# Nanobody variants against a HicA family toxin

The target is a type II toxin-antitoxin system HicA family toxin from Clostridia.

Target sequence: MGEKLPVISGKDLVKFFLKNGCELKRVKGSHHVILSKFNNQIFVVPVHSNEKIDRGLLKAIIKQSGLDMDQFIDMIKV

Starting nanobody, numbered sequentially along the chain: QVQLQESGGGLVQPGGSLRLSCAASGSVSRIFVTGWYRQPPGKQREWVATIFNNGKTNYADSVKGRFAISRDNAKNTVYLQMNDLKPEDTAVYYCNAIYGGKESWGQGTQVTVSS

This is the structural model for those sequences.
């Protein structure tokens, strides 16, 4: 039964959100400020080169974006 | 690709009701989330409501308790039931779908709430 949550960099996570209709509002340092298409809330993705996002932080970001975890997992496979 | 067609708009008096429909065609099984947006005259488009493929819904505060989003999977259609309509609800209403890393918008349907 391995973990279902993928390992992903902040850079790739931002790319995922933008491909799926979210809007990049601004970049301040490492903080990419995104308007979610799914709940219309602002949330932040930290981008540090190609570093992978900590699992706890990734879960928090997905929740803030308004996606269910199952939706996120299904959407990144494409 | 996914194509979206809105319908059900019209002229209605304050306090009235309308039901908008968003019929989807094409690769409809790939839709993850469908949303309704509106653009009031001379203003920017604003979010109204969202429904996920698992049935979870979200609403803008300005419409909560008055509008209800729902889906009929057999018809591949998402509805927006609008009750207790107010003049500030006057706008072109657009549906939007996210599917497989892509986004589609409908052409819009006009809702006018006027005495």
């Amino acid at each position: 039964m391995g973990e279902k949550l993928p390992v992903i960099s902040g850079k790739d996570l931002v790319k995922f959100f933008l491909k799926n209709g979210c809007e990049l509002k601004r970049v301040k340092g490492s903080h990419h400020v995104i308007l979610s298409k799914f709940n219309n809330q602002i949330f932040v993705v930290p981008v540090h080169s190609n570093e992978k996002i900590d699992r706890g932080l990734l879960k928090a970001i997905i929740k803030q974006s308004g996606l269910d975890m199952d939706q996120f997992i299904d959407m990144i496979k494409v | 690709q996914v194509q979206l067609q809105e319908s059900g708009g019209g002229l209605v008096q304050p306090g009235g009701s309308l039901r908008l429909s968003c019929a989807a065609s094409g690769s409809v099984s790939r839709i993850f989330v469908t949303g309704w947006y509106r653009q009031p005259p001379g203003k920017q488009r604003e979010w109204v409501a969202t429904i996920f493929n698992n049935g979870k819904t979200n609403y803008a505060d300005s419409v909560k308790g008055r509008f209800a989003i729902s889906r009929d999977n057999a018809k591949n259609t998402v509805y927006l039931q609008m009750n207790d309509l107010k003049p500030e609800d006057t706008a072109v209403y657009y549906c939007n779908a996210i599917y497989g890393g892509k986004e589609s918008w409908g052409q819009g349907t006009q809702v006018t709430v006027s005495s």

All structures and binding effects here are model predictions, and experiments might show something different.

## F32Y and N96Q

Q: In the starting nanobody, the first reference, CDR1 Phe32 rests against target Asp74 and Met75, while CDR3 Asn96 grazes target Lys37. How do tyrosine and glutamine fare in their places?

A: They bring a predicted loss. The variant has no reliable binding pose, so neither replacement can be singled out.

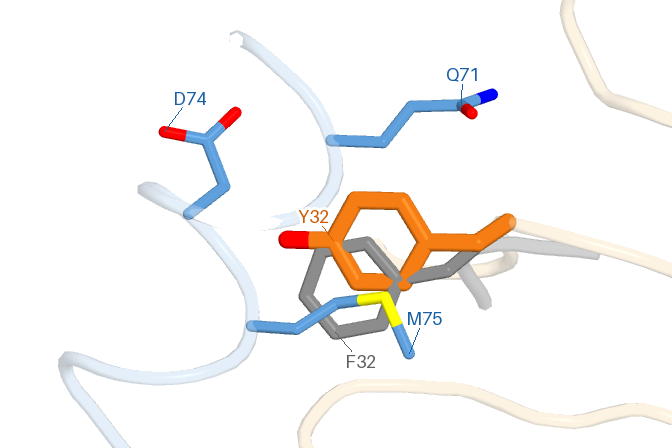
F32Y near target Gln71, Asp74 and Met75, with the old side chain gray, the new one orange and target residues blue. Each close-up shows one of several predicted models, with close polar atoms joined by dashes; only those that persist from model to model count as bonds in the text.

## F52Y and N58G

Q: In CDR2, Phe52 lies against target Phe38, and Asn58 hydrogen-bonds to that residue's backbone. What follows from tyrosine at 52 and glycine at 58?

A: The predicted loss is large, and the nanobody cannot be placed with confidence. Glycine lacks a hydrogen-bonding side chain, and tyrosine's hydroxyl may crowd a nonpolar contact.

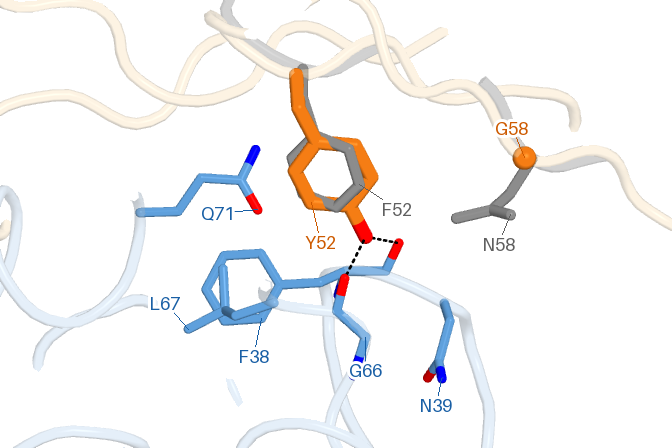
F52Y and N58G beside target Phe38, Asn39 and Leu67.

## N54R

Q: CDR2 Asn54 hydrogen-bonds to target Asp68. What does arginine do here?

A: It gives a predicted gain and becomes the reference. Arg54 lies along target Asp70 and forms a salt bridge with Asp74, so a long, positive side chain seems to suit this acidic patch. Binder Thr50 gains a hydrogen bond to the target's Phe38 backbone, while binder Lys56 and Gly101 lose their links to target Asp68 and Asn20, respectively.

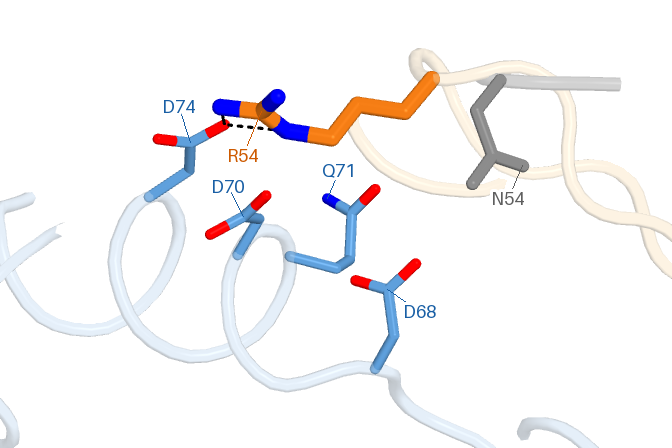
N54R among target Asp68, Asp70, Gln71 and Asp74.

## R54Y and I98L

Q: Binder Arg54 meets target Asp70 and Asp74, and CDR3 Ile98 contacts target Asn20 and Lys37. What happens with tyrosine at 54 and leucine at 98?

A: A large predicted loss follows, with no dependable pose. Removing the charge that pairs with Asp74 is a plausible cause, though leucine's different branching may also matter.

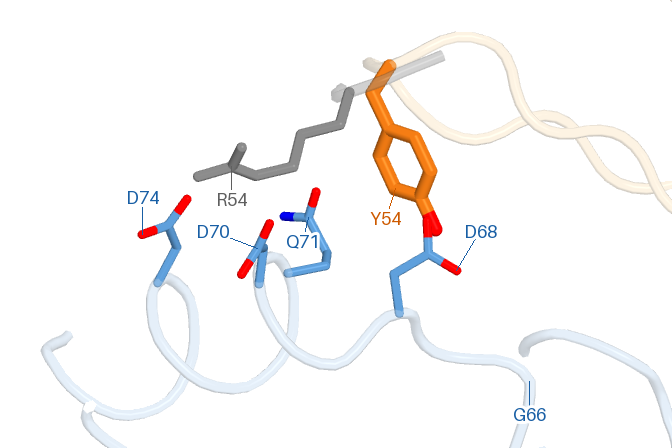
R54Y near target Asp68, Asp70 and Asp74.

## I98D

Q: Binder Ile98 sits against target Asn20 and Lys37. How does aspartate compare?

A: It produces a predicted loss. Asp98 only brushes target Asn20, Lys37 and Phe38, making no salt bridge, and binder Tyr37 loses a hydrogen bond to Lys37. Here, reduced packing apparently outweighs new contacts from binder Trp47 and Asn58.

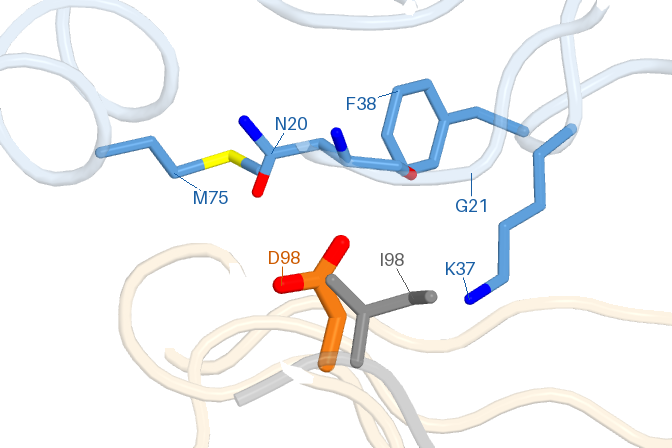
I98D beside target Asn20, Lys37 and Phe38.

## T50S and F52Y

Q: In CDR2, Thr50 hydrogen-bonds to the target's Phe38 backbone, and Phe52 nestles against target Phe38, Leu67 and Gln71. What comes of serine at 50 and tyrosine at 52?

A: The pair causes a large predicted loss and leaves the pose uncertain. Serine keeps threonine's hydroxyl, casting some suspicion on tyrosine, although the missing methyl group could contribute.

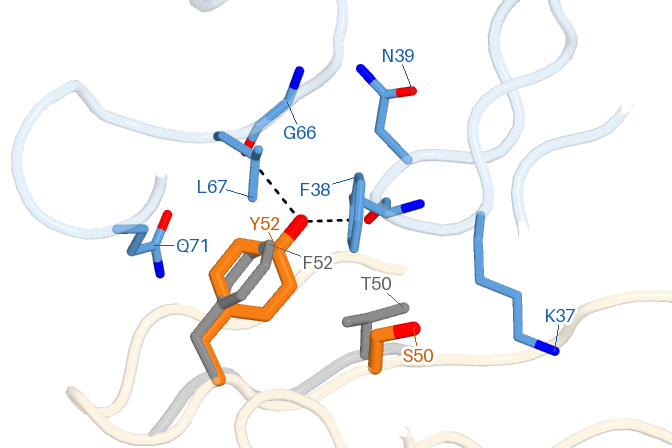
T50S and F52Y around target Phe38, Leu67 and Gln71.

## F32W

Q: Binder Phe32 now touches target Asp74, Met75 and Val78. What is the effect of tryptophan?

A: Predicted binding is essentially unchanged, and the reference stays. Trp32 packs only against Met75, and binder Ile98 loses its packing with target Lys37. New contacts from binder Phe52 and Asn58 to target Gly66, and from Arg54 to target Gln71, may compensate.

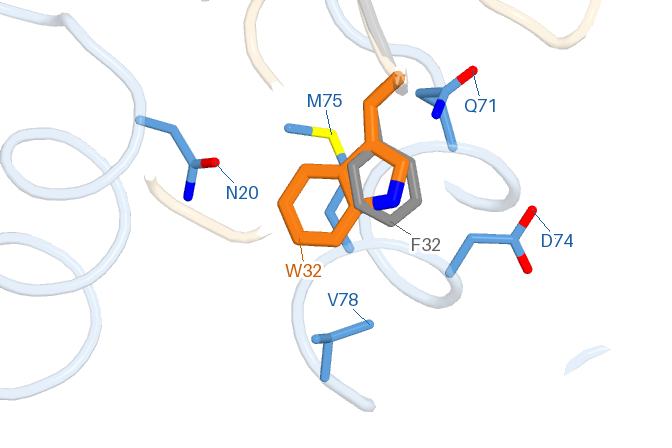
F32W near target Asp74, Met75 and Val78.

## F32Q and E103P

Q: Binder Phe32 covers target Asp74, Met75 and Val78, while CDR3 Glu103 forms a salt bridge with target Lys37. How do glutamine at 32 and proline at 103 perform?

A: The result is a predicted loss. Gln32 retains only Met75, and Pro103 skims target Lys19. Losing the aromatic surface, the charge pair or both could explain it.

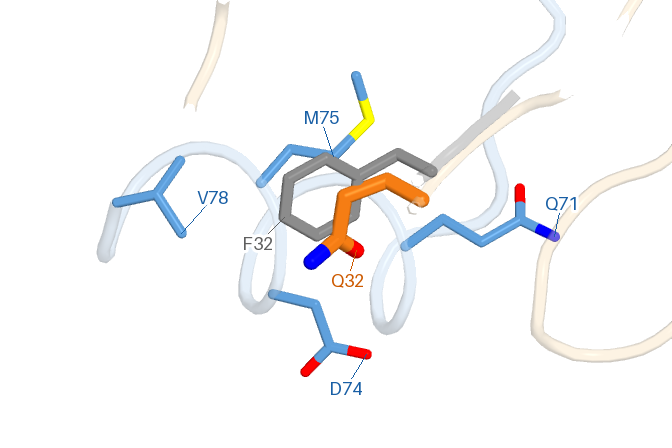
F32Q facing target Asp74, Met75 and Val78.

## N58R and N96K

Q: Binder Asn58 hydrogen-bonds to the target's Phe38 backbone and touches Asn39, while binder Asn96 now hydrogen-bonds to target Lys37. What if they become arginine and lysine, respectively?

A: There is a large predicted loss, and no convincing pose emerges. Both longer side chains may overshoot their partners, and Lys96 could repel Lys37.

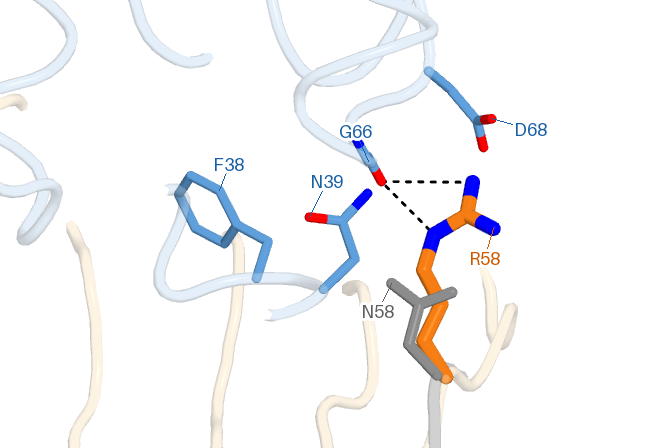
N58R near target Phe38, Asn39 and Gly66.

## F52Y and N58M

Q: Binder Phe52 contacts target Phe38, Leu67 and Gln71, and binder Asn58 bonds to the Phe38 backbone. Where do tyrosine at 52 and methionine at 58 lead?

A: They lead to a large predicted loss, without a trustworthy pose. Methionine cannot reproduce the amide's hydrogen bond. Tyr52 has now fared badly with three different partners, which suggests a poor fit without isolating it.

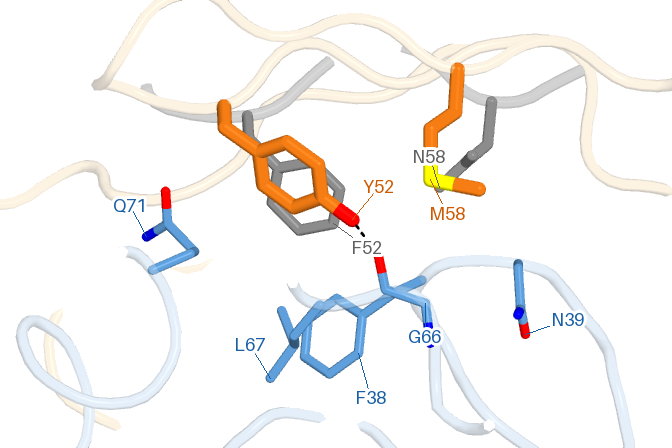
F52Y and N58M near target Phe38, Asn39 and Leu67.

## G101D and E103W

Q: In CDR3, Gly101 lightly touches target Lys19 and Asn20, and Glu103 pairs with target Lys37. What do aspartate at 101 and tryptophan at 103 bring?

A: Together they bring a large predicted loss and an unresolved pose. Tryptophan cannot form the salt bridge, and replacing glycine may strain the loop.

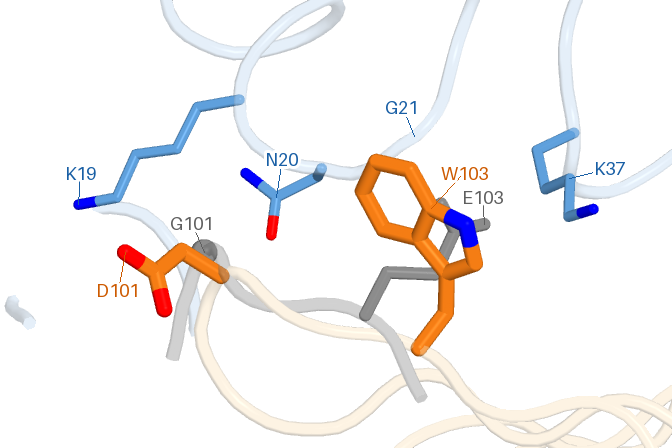
G101D and E103W beside target Lys19, Asn20 and Lys37.

## R54T

Q: Binder Arg54 runs along target Asp70 and pairs with Asp74. How does threonine behave here?

A: This replacement shows a predicted loss. Thr54 scarcely reaches target Gln71, and binder Asn53 loses its hydrogen bond to that residue. Binder Lys56 regains its salt bridge with target Asp68, but that seems too little to replace arginine's reach and charge.

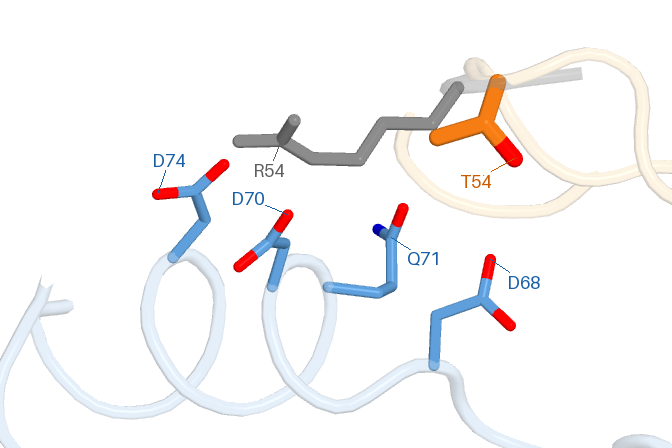
R54T near target Asp70, Gln71 and Asp74.

## V33N

Q: CDR1 Val33 presses against target Phe38. What happens when it becomes asparagine?

A: The predicted loss is large, and Asn33 hardly meets the ring. A polar amide is probably a poor substitute for valine's nonpolar surface against an aromatic side chain.

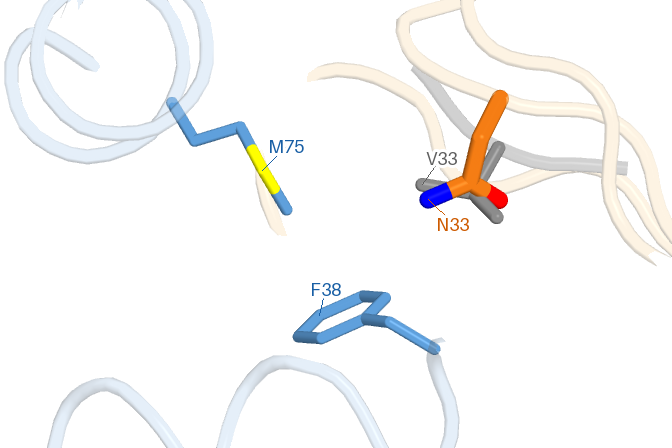
V33N beside target Phe38 and Met75.

## F52T and R54S

Q: Binder Phe52 contacts target Phe38, Leu67 and Gln71, while binder Arg54 engages target Asp70 and Asp74. How do threonine at 52 and serine at 54 compare?

A: They yield a predicted loss. Thr52 keeps only Gln71, which Ser54 merely grazes, and binder Asn58 and Asn96 lose hydrogen bonds to target Phe38 and Lys37. Both new side chains may be too short and polar to replace the old contacts.

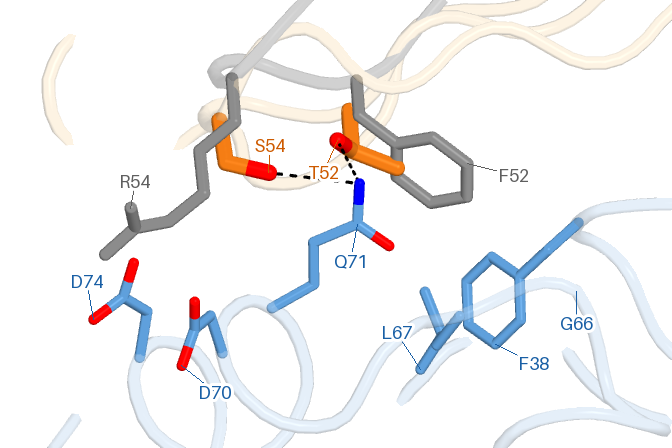
F52T and R54S near target Phe38, Leu67, Gln71 and Asp74.

## K56R

Q: CDR2 Lys56 hydrogen-bonds to the backbone of target Gly66. What does arginine change?

A: Predicted binding holds about level, so the reference is retained. Arg56 keeps that bond and adds a salt bridge with target Asp68, but binder Thr50 loses its bond to the target's Phe38 backbone. These effects may cancel.

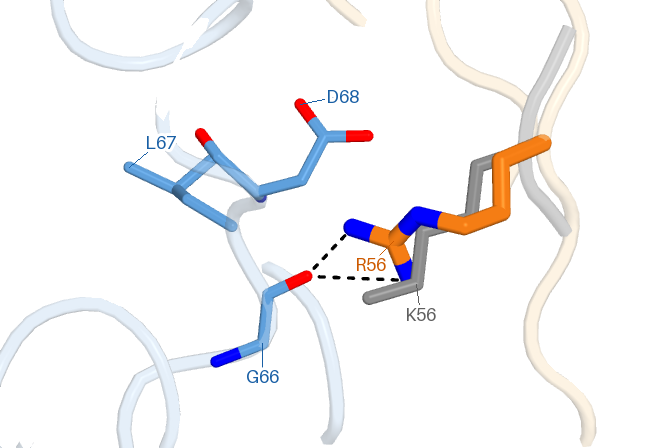
K56R beside target Gly66, Leu67 and Asp68.

## F52L and I98D

Q: Binder Phe52 lies against target Phe38, Leu67 and Gln71, and binder Ile98 against target Asn20 and Lys37. What results from leucine at 52 and aspartate at 98?

A: The pair delivers a predicted gain, and both replacements enter the reference. Leu52 keeps all three contacts, and Asp98 packs against Lys37. Binder Arg54 adds a salt bridge with target Asp70 and packing with Gln71 and Asp74. Binder Tyr37 loses its hydrogen bonds to Lys37, and Phe32 leaves Asp74.

Since I98D alone gives a predicted loss, leucine makes the difference, at least alongside Asp98. Its smaller nonpolar side chain may let CDR2 settle closer.

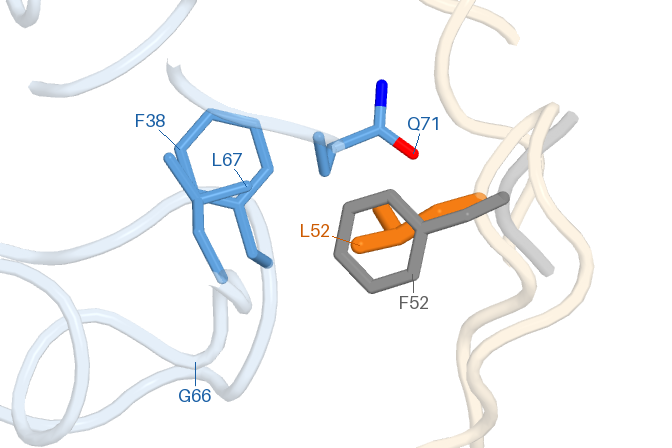
F52L against target Phe38, Leu67 and Gln71.

## R54G

Q: Binder Arg54 now forms salt bridges with target Asp70 and Asp74, and both packs against and hydrogen-bonds to Gln71. What does glycine do?

A: A predicted loss results. Gly54 makes only a glancing contact with Gln71. Binder Lys56 trades packing against target Leu67 for bonds to Gly66 and Asp68, which apparently cannot make up for the missing arginine.

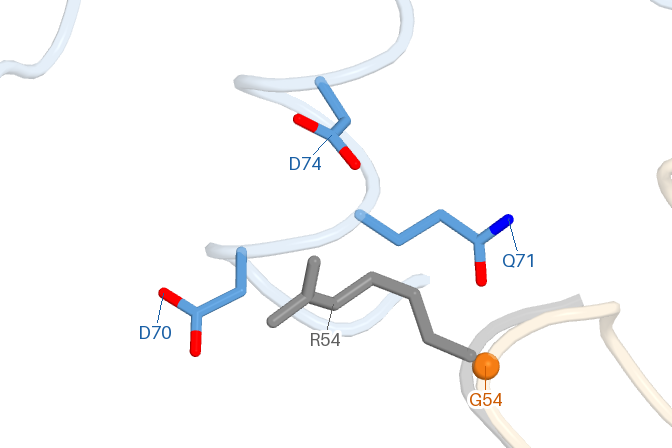
R54G near target Asp70, Gln71 and Asp74.

## F32W and N53S

Q: Binder Phe32 now contacts target Asn20 and Met75, and CDR2 Asn53 hydrogen-bonds to target Gln71. How do tryptophan at 32 and serine at 53 fare?

A: They give a predicted gain and are both carried forward. Trp32 spans target Asp74, Met75 and Val78, while Ser53 bonds to Gln71 through both side chain and backbone. Binder Arg54 loses its salt bridge with target Asp70, and Lys56 exchanges packing against target Leu67 for a bond to Gly66.

A smaller residue at 53 may help the larger ring settle. However, F32W alone was neutral in an earlier reference and N53S is never tried alone, so neither can take the credit.

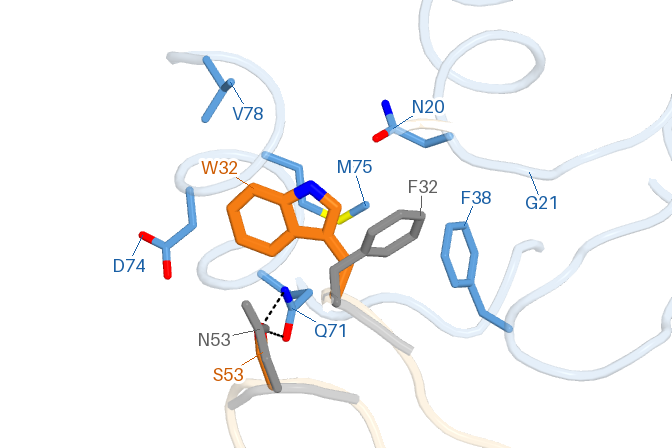
F32W and N53S near target Gln71, Asp74, Met75 and Val78.

## What this target wants from a binder

The best design carries F32W, F52L, N53S, R54 in place of the original asparagine, and I98D. It shows a large predicted gain over the start, with a confidently modelled interface.

Final sequence: QVQLQESGGGLVQPGGSLRLSCAASGSVSRIWVTGWYRQPPGKQREWVATILSRGKTNYADSVKGRFAISRDNAKNTVYLQMNDLKPEDTAVYYCNADYGGKESWGQGTQVTVSS

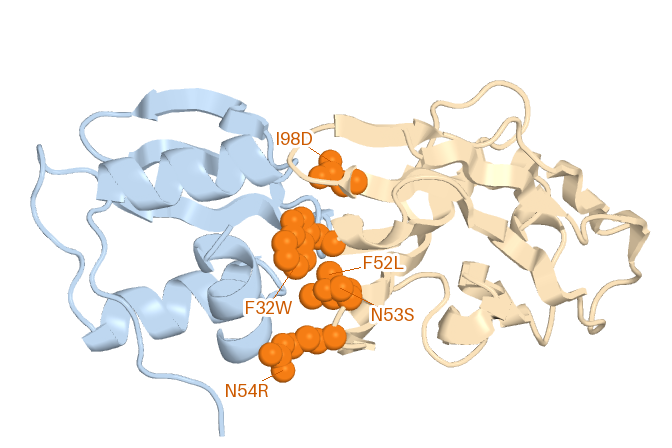
The final complex, with the target pale blue, the binder pale orange and side chains that differ from the start shown as orange spheres.

The predictions favor nonpolar packing around target Phe38, supplied by binder Val33 and Leu52, and an aromatic side chain at 32 against target Met75. At 54 they favor arginine, whose length and charge suit target Asp70 and Asp74. Position 56 accepts either lysine or arginine.

Compact hydrogen-bonding side chains complete the modelled interface: binder Thr50 and Asn58 hold the target's Phe38 backbone, and Ser53 holds target Gln71. Target Lys37 is met by binder Asn96, Asp98 and Glu103, though Asp98 helps in no variant on its own. Framework Trp47 rests against target Asn39 and Asn40.

The clearest things to avoid, according to the predictions, are asparagine at 33 and short, uncharged residues at 54. Tyrosine at 52 and replacements of Asn58, Asn96 or Glu103 also accompany predicted losses, although that evidence comes only from paired changes.